# Fitting a nanobody to a charged helix and its neighbouring loop

This site on a thioesterase from Hyphomicrobiales mixes two kinds of chemistry. A helix displays acidic, basic and hydrophobic side chains close together, while the adjoining loop and strand offer nonpolar surface and exposed backbone. A binder has to cover the greasy parts without leaving a buried charge or polar group unsatisfied. All structures and effects on binding described here are computed predictions, with no laboratory measurement behind them.

Target sequence: MDATRKFATMVTDDLIDGYGHMNMVHYLAAFSKAADLRLDASIRLSPDGSMTSGLVTAEARVAYKKEAMRGDNLLLTTWIADLDEKRVHVAQTMVRGDGTLLSTAEQLFLNFNLLSRRVEPFLPDVLAELGRGVEADSGKFDPGIVSRRMGISRIV

Starting nanobody: EVQLLESGGGEVQPGGSLRLSCAASGSSISSYYMSWYRQAPGKQREWVSTIFESGRTLYAESVKGRFTISRDNAKNTLYLQMSSLRAEDTAVYYCARTDYDVGNNGNPKTYWGQGTLVTVKP

Predicted starting complex, target first:
């Protein structure tokens, strides 16, 4: 089993807003850290130890289903939903320790050259590693997480 | 803000072993990339090893098979186990934390410790 799929954290006091709940921006922050863990194998270093490329967010969608409260233990899951030569798409969930689904997200990342500041294709070995991740995650997540567009639904 | 404090340096004979520690305070290391660097007198700082959040490790060619990076997230501590030490390993060793989040615009920031001296006697 790929342990990078799961990211555990906790709602601390500094994440609580004036309404007494975790602020919406901290959901995305937690999803981003979870995605970093899942995509860790894509990172390459130059011989001097510096990163030569990174992933930058092109789009993110977060659906807020239930509030996270002070002291909640959170388990985030990240699946690699899709991939092409320069982009990777992830599907994510956030559940509380009691199993309650609090939130879902999807993120689309672009491979970014840190020196040239341009979007570039993944290196072949990185693309192969991410492709194995897509295969490993196939059928493991609700496809509704990545198939929804934002909008107001009407009865027809 | 994270503060990093290295320890475990000292004098050792060629072929000997040392374990360096880097205790972090003020912030966790568990969600970040942690590295060791070293700087010999009169030379540029050089990368030694990196451990990623996933536990994946990378090493400079000069230390592969001799050095092992690890961490204990419960103790908020990074380690470097050095074995088969050579005179060329004599340097001040620095712990570093790199704050890179996937989805950021690629502006990583690195926090450095103060260093610990390792001397391998001739």
């Amino acid at each position: 089993m790929d342990a990078t799929r799961k990211f555990a954290t906790m709602v601390t006091d500094d994440l609580i807003d004036g309404y007494g709940h975790m602020n919406m921006v901290h959901y995305l922050a937690a999803f981003s850290k979870a995605a970093d863990l899942r995509l860790d194998a894509s990172i390459r270093l130059s011989p001097d130890g510096s990163m030569t490329s990174g992933l930058v967010t092109a789009e993110a969608r977060v659906a807020y289903k239930k509030e996270a409260m002070r002291g909640d233990n959170l388990l985030l899951t990240t699946w690699i939903a899709d991939l092409d030569e320069k982009r990777v798409h992830v599907a994510q969930t956030m559940v509380r320790g009691d199993g309650t689904l609090l939130s879902t997200a999807e993120q689309l990342f672009l491979n970014f050259n840190l020196l040239s500041r341009r979007v570039e294709p993944f290196l072949p070995d990185v693309l192969a590693e991410l492709g194995r991740g897509v295969e490993a995650d196939s059928g493991k997540f609700d496809p509704g997480i990545v198939s929804r567009r934002m909008g107001i639904s009407r009865i027809v | 803000e994270v503060q990093l404090l290295e320890s475990g340096g000292g004098e050792v004979q060629p072929g000997g072993s040392l374990r360096l520690s880097c205790a972090a305070s003020g912030s966790s290391i568990s969600s970040y990339y942690m590295s060791w660097y070293r700087q010999a007198p009169g030379k540029q700082r050089e990368w030694v090893s990196t451990i990623f959040e996933s536990g994946r490790t990378l090493y400079a060619e000069s230390v592969k098979g001799r050095f092992t990076i690890s961490r204990d997230n419960a103790k908020n501590t990074l380690y470097l186990q050095m074995s088969s030490l050579r005179a060329e390993d004599t340097a001040v060793y620095y712990c570093a934390r790199t704050d890179y989040d996937v989805g950021n615009n690629g502006n990583p920031k690195t926090y450095w410790g103060q260093g610990t001296l390792v001397t391998v006697k001739p």

Numbering is sequential along each chain and follows no antibody scheme. Mutations are always in the nanobody, and each candidate is built from, and compared with, the best design so far.

## 1. Asn105Ser

Asn105, in CDR3, makes a backbone hydrogen bond with target Arg117. With serine there, the candidate ranks about level with the start, and asparagine stays. Ser105 gives up that bond and rests against target Val56, while the nanobody's Tyr33 loses its hydrogen bond to target Asp36. These small exchanges appear to balance.

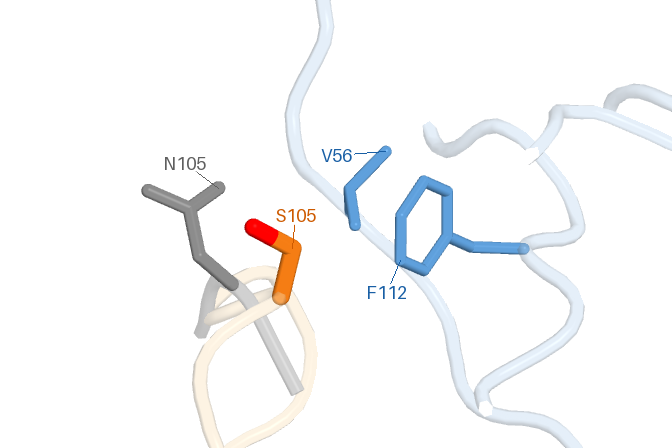
Asn105Ser near target Val56 and Phe112, with the old side chain in gray, the new one in orange and target residues in blue. These views use one predicted model apiece and draw its polar contacts as dashes; only those that persist from model to model count as bonds in the text.

## 2. Ser54Arg and Asp101Glu

Ser54 in CDR2 hydrogen-bonds to Asp40 on the target helix, and Asp101 in CDR3 forms a salt bridge with Lys33 on the same helix. The double mutant ranks far lower and is dropped. It has no reliably modelled position on the target. Both side chains grow, so crowding is plausible, but neither can be singled out.

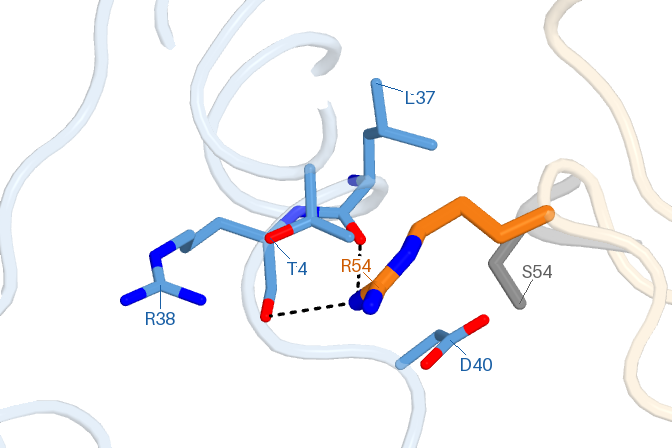
Ser54Arg with target Thr4, Leu37, Arg38 and Asp40.

## 3. Thr50Met

Thr50 in CDR2 lies against Leu45 of the target loop, which the nanobody's Trp47, Phe52 and Leu58 also surround. Methionine ranks far lower, so threonine remains. The complex becomes too uncertain to read contacts from. Probably the longer side chain fills space that target Leu45 needs.

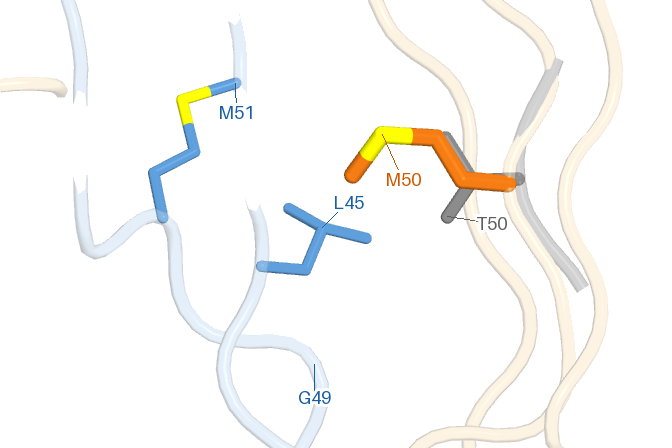
Thr50Met beside target Leu45, Gly49 and Met51.

## 4. Tyr32Gln, Tyr33Asn and Ser54Asn

In CDR1, Tyr32 grazes target Lys33, while Tyr33 lies against target Asp36 and Ile43 and hydrogen-bonds to the aspartate. Ser54 bonds to target Asp40. Together the mutations rank far lower and are discarded. No dependable binding geometry emerges, which could reflect lost aromatic surface, a disturbed fit at Asp40, or both.

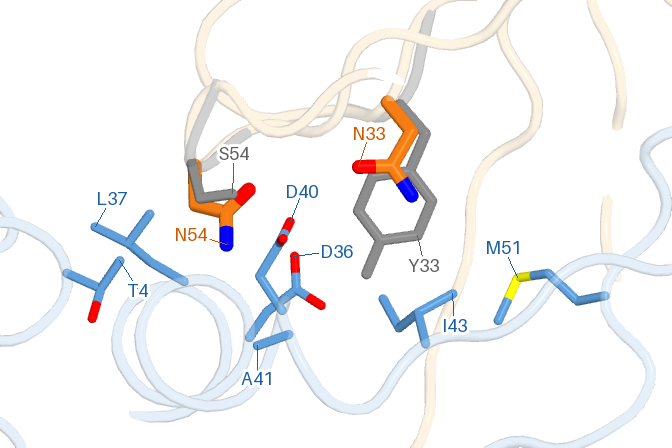
Ser54Asn and Tyr33Asn laid onto the earlier design's pose, near target Asp36, Asp40, Ile43 and Met51.

## 5. Arg56Lys

Arg56 in CDR2 forms a salt bridge with target Asp40, hydrogen-bonds to the target backbone at Asp40 and Ile43, and touches Ala41. Lysine keeps the charge but ranks far lower, and arginine is retained. The candidate cannot be placed with confidence. The likely lesson is geometric: a flat guanidinium group can span several acceptors that a single amine struggles to reach together.

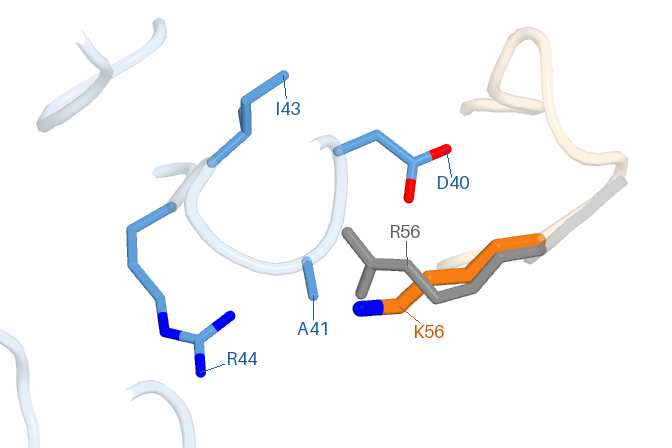
Arg56Lys with target Asp40, Ala41, Ile43 and Arg44.

## 6. Ser31Leu

Ser31 in CDR1 makes only glancing contact with target Phe7 and Lys33. The leucine candidate ranks higher and becomes the best design so far.

Leu31 reaches the Phe7 ring and makes a backbone hydrogen bond with Lys33. Elsewhere, the nanobody's Glu53 gains a salt bridge to Lys33 and its Pro108 meets target Leu114, though the bond between Tyr33 and target Asp36 is lost. Covering an aromatic ring with a hydrophobic side chain is the simplest explanation for the predicted gain.

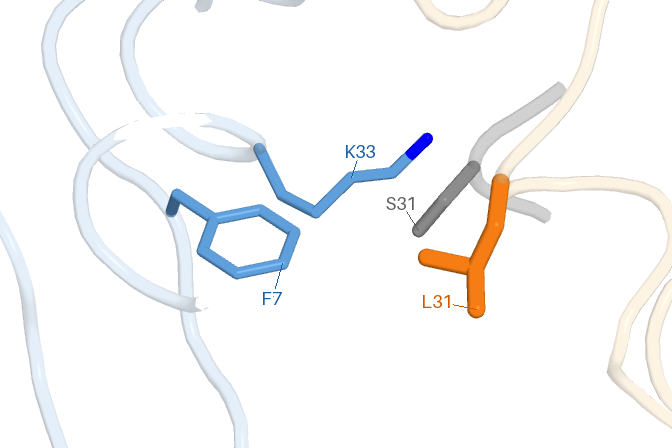
Ser31Leu beside target Phe7 and Lys33.

## 7. Val102Leu and Gly103Ala

Val102 in CDR3 nestles among target Asp36, Leu55 and Phe109, and Gly103 pairs its backbone with that of Leu55. This candidate ranks far lower and is set aside.

Leu102 keeps those neighbours and adds target Ala35 and Thr57, but Ala103 loses the backbone pairing. Over in CDR2, Glu53 and Ser54 lose backbone hydrogen bonds to target Asp40. Added bulk in CDR3 may shift the whole nanobody, although this pair alone cannot say which mutation is responsible.

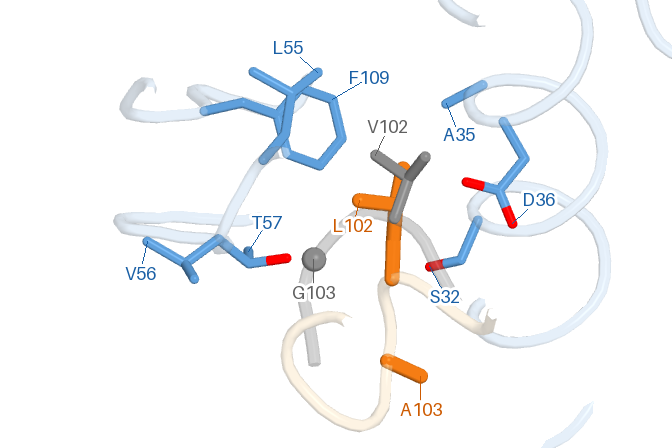
Val102Leu and Gly103Ala among target Ser32, Ala35, Asp36, Leu55, Thr57 and Phe109.

## 8. Tyr33Val, Ser54Asn and Tyr100Thr

Tyr33 and Tyr100 both lean on target Met51, and Tyr100 also covers target Gly54 and hydrogen-bonds to the Leu55 backbone. The nanobody's Ser54 holds target Asp40. The result ranks far lower, and none of the mutations is kept. With no trustworthy pose, the cause is open. Two rings leave the same patch, and Ser54Asn may add its own cost.

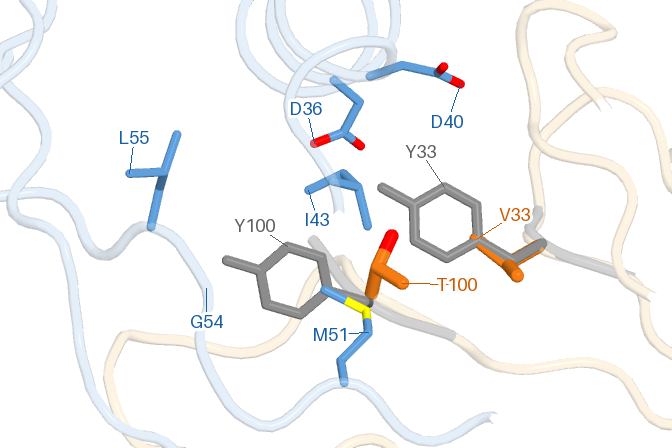
Tyr100Thr and Tyr33Val laid onto the earlier design's pose, with target Asp36, Ile43, Met51, Gly54 and Leu55.

## 9. Leu31Asn, Val102Glu and Gly103Ala

Leu31 covers target Phe7, Val102 sits by target Asp36, Leu55 and Phe109, and Gly103 bonds to the Leu55 backbone. Changing all three puts the candidate far lower, so the best design so far stands. The modelled arrangement is unreliable. A carboxylate in a mostly nonpolar spot beside an aspartate is a reasonable suspect, as is the loss of Leu31.

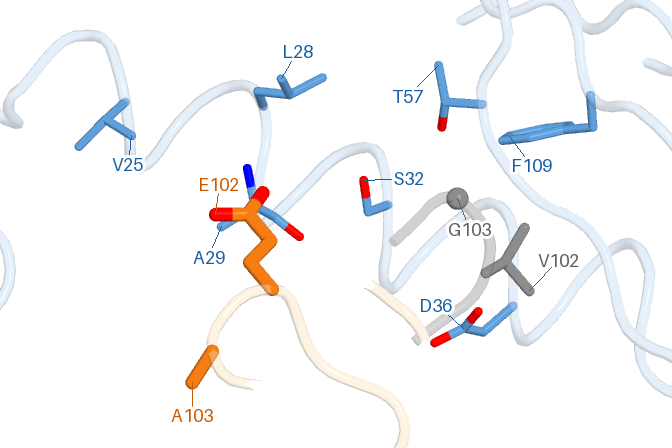
Val102Glu and Gly103Ala laid onto the earlier design's pose, near target Leu28, Ser32, Asp36, Thr57 and Phe109.

## 10. Glu53Tyr and Ser54Glu

Glu53 in CDR2 pairs with target Lys33 but also lies near the like charges of Asp36 and Asp40. Ser54 hydrogen-bonds to Asp40. The candidate ranks lower and is not carried forward.

Tyr53 spreads over target Asp36, Leu37 and Asp40. Glu54 contacts target Ala3 and Thr4 and lacks serine's side-chain bond to Asp40, and the salt bridge from the nanobody's Arg56 also disappears. A new acid may unsettle the network around Asp40, masking whatever the tyrosine contributes.

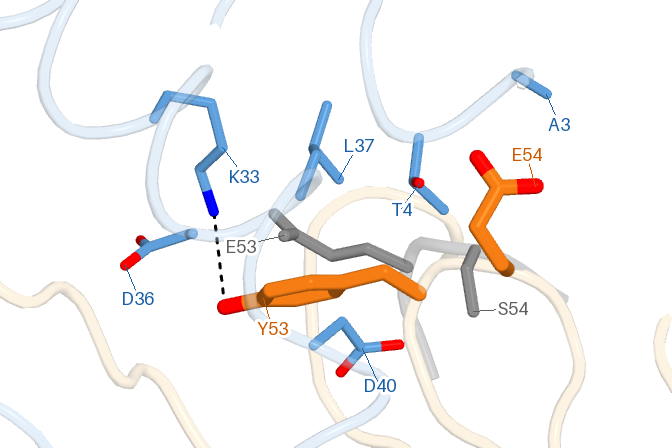
Glu53Tyr and Ser54Glu with target Ala3, Thr4, Lys33, Asp36, Leu37 and Asp40.

## 11. Glu53Met

Here Glu53, with its salt bridge to target Lys33 and its acidic neighbours, is changed alone. Methionine ranks higher and is adopted.

Met53 lies along target Lys33, Asp36 and Leu37 and keeps the backbone hydrogen bond with Asp40. The salt bridge was apparently worth less than relief from repulsion plus a flexible nonpolar contact with the helix.

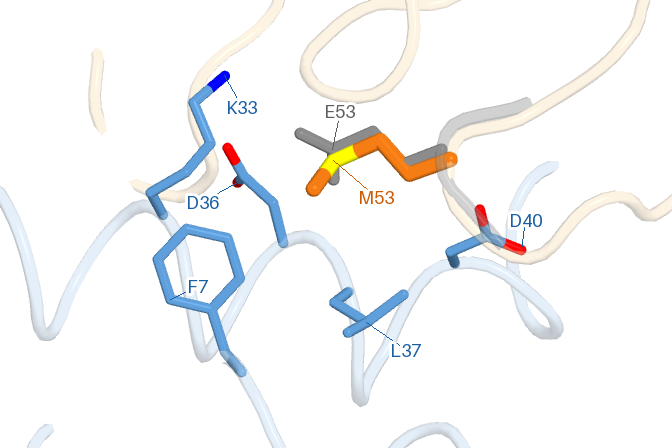
Glu53Met with target Phe7, Lys33, Asp36, Leu37 and Asp40.

## 12. Leu58Val, Tyr100Pro and Asp101Ser

Leu58 touches target Leu45, and Tyr100 contacts target Met51, Gly54 and the Leu55 backbone. Asp101 bridges to target Lys33 while sitting close to Asp36. The triple mutant ranks higher, and all three mutations go forward.

Val58 hardly reaches Leu45, Pro100 rests on Asp36, and Ser101 only brushes that aspartate. The nanobody's Asp99 takes over the Lys33 salt bridge, along with the proximity to Asp36. Removing the charge at 101 may help, but the contacts do not clearly explain the gain, and no single mutation can take the credit.

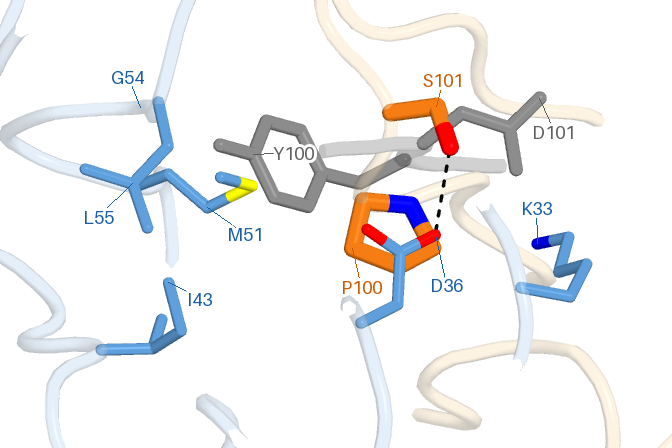
Tyr100Pro and Asp101Ser near target Lys33, Asp36, Met51, Gly54 and Leu55.

## 13. Val58Leu

Val58 is at the limit of contact with target Leu45. Restoring leucine leaves the ranking essentially unchanged, so valine stays. Leu58 does settle against Leu45 again, which suggests that this contact adds little.

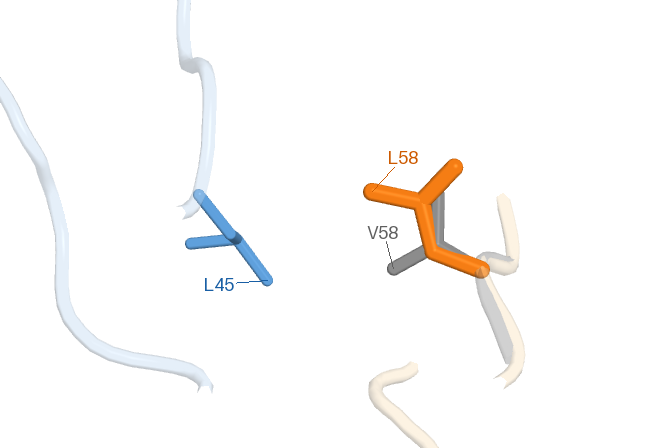
Val58Leu beside target Leu45.

## 14. Val58Ile

The same valine, just skimming target Leu45, is lengthened by one carbon with its branching preserved. This candidate ranks about the same, and valine is again retained. Ile58 makes fuller contact with Leu45, but the nanobody's Trp47, Thr50 and Phe52 may already cover that leucine well enough.

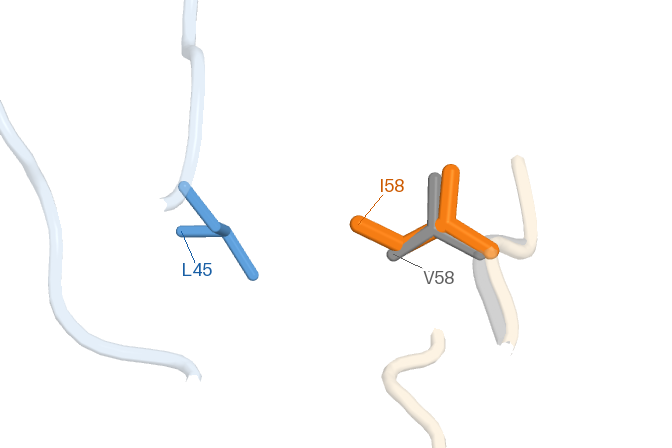
Val58Ile beside target Leu45.

## 15. Pro100Tyr and Pro108Val

In CDR3, Pro100 sits against target Asp36, and Pro108 against target Met51 and Leu114. Replacing both ranks higher, giving a new best design so far.

Tyr100 covers target Ile43, Met51 and Gly54, hydrogen-bonds to the Leu55 backbone, and uses its own backbone to bond with Lys33. Val108 has only faint contact with Leu114, and the nanobody's Asp99 loses both its salt bridge and its closeness to target Asp36. The returning ring is an attractive explanation, but removing either proline could also let the loop settle differently.

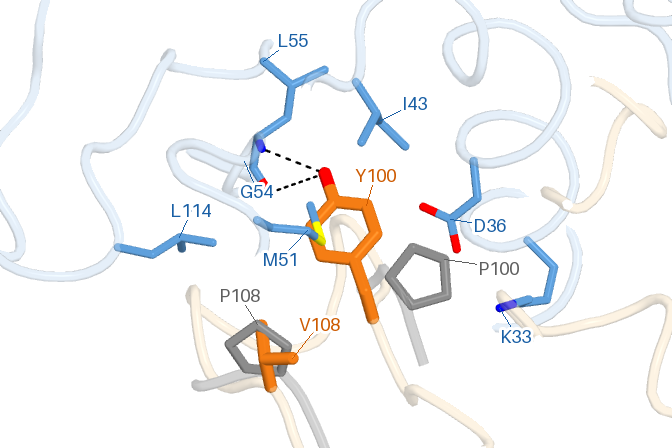
Pro100Tyr and Pro108Val with target Lys33, Asp36, Ile43, Met51, Leu55 and Leu114.

## 16. Gly103Ala

At this stage Gly103 only skirts target Ser32 and Thr57. Alanine ranks about equal, and glycine is kept. Ala103 makes the same light contacts, so there seems to be room for a methyl group. That points toward Val102Leu as the trouble in candidate 7, although Gly103 then had a backbone bond to lose.

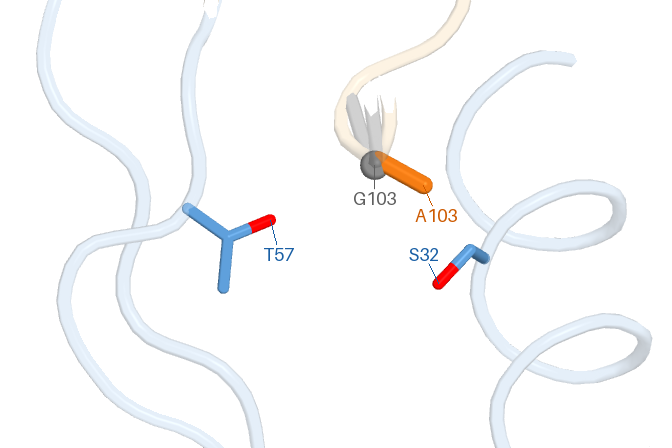
Gly103Ala near target Ser32 and Thr57.

## 17. Met53Glu

Met53 stretches across target Lys33, Asp36 and Leu37. Going back to glutamate ranks lower, so methionine remains.

The salt bridge to Lys33 returns, but so does the approach to the acids Asp36 and Asp40, and the nanobody's Tyr100 loses its backbone bond with Lys33. This agrees with candidate 11: an acid here seems to cost more than its ion pair repays.

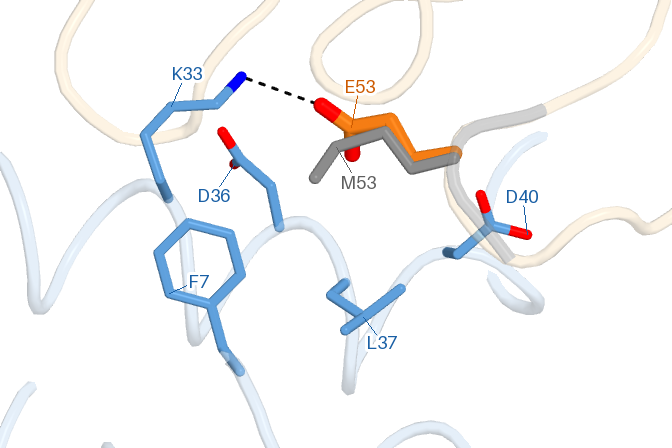
Met53Glu with target Phe7, Lys33, Asp36, Leu37 and Asp40.

## 18. Ser101Ile

Ser101 now hydrogen-bonds to target Asp36. With isoleucine the candidate ranks far lower, and serine stays.

Ile101 cannot make that bond and scarcely meets target Ser32, Lys33 and Asp36. Along CDR3, Val102 loses its hydrogen bonds to target Thr57 and Asn105 its bond to target Arg117, although Gly103 regains its pairing with target Leu55. The small hydroxyl probably both satisfies Asp36 and helps position the loop.

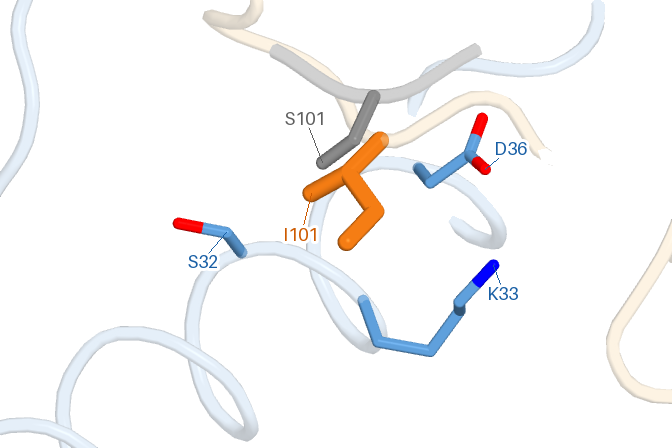
Ser101Ile with target Ser32, Lys33 and Asp36.

## The resulting design

Candidate 15 is the best overall. It carries Ser31Leu, Glu53Met, Leu58Val, Asp101Ser and Pro108Val, ranks far higher than the start, and has a confidently predicted interface.

Final sequence: EVQLLESGGGEVQPGGSLRLSCAASGSSISLYYMSWYRQAPGKQREWVSTIFMSGRTVYAESVKGRFTISRDNAKNTLYLQMSSLRAEDTAVYYCARTDYSVGNNGNVKTYWGQGTLVTVKP

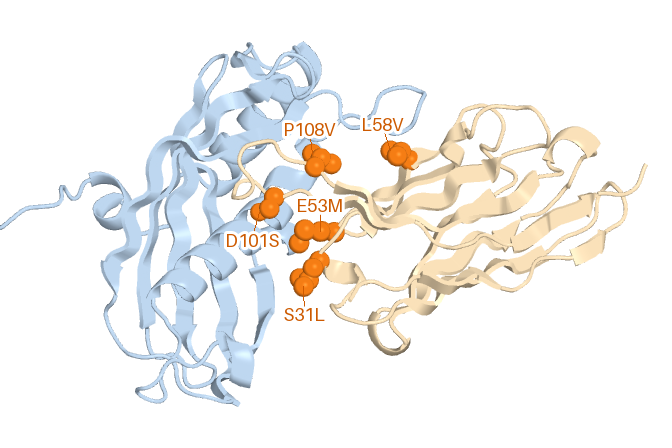
The final complex, with the target in pale blue, the nanobody in pale orange and side chains that differ from the start as orange spheres.

## What this target wants

Along the target helix, the predictions favor well-placed hydrogen-bond donors: the nanobody's Ser54 and Arg56 for target Asp40, and its Ser101 for target Asp36. Lysine does not substitute for the arginine, nor isoleucine for Ser101. Beside these polar contacts they favor hydrophobic side chains, with Leu31 over target Phe7 and Met53 along target Lys33 and Leu37.

On the loop and strand, the favored arrangement surrounds target Leu45 with the nanobody's Trp47, Phe52 and a compact Thr50. Its Tyr33 and Tyr100 cover target Ile43 and Met51, and its Val102 fits against target Leu55 and Phe109, though these three positions were only changed alongside others. Position 58 accepts valine, leucine or isoleucine, while alanine at 103 and serine at 105 make little difference when introduced alone.

The predictions disfavor extra length at 50, probably extra bulk or charge at 54 and 102, and an acid at 53, where reaching target Lys33 also means approaching Asp36 and Asp40.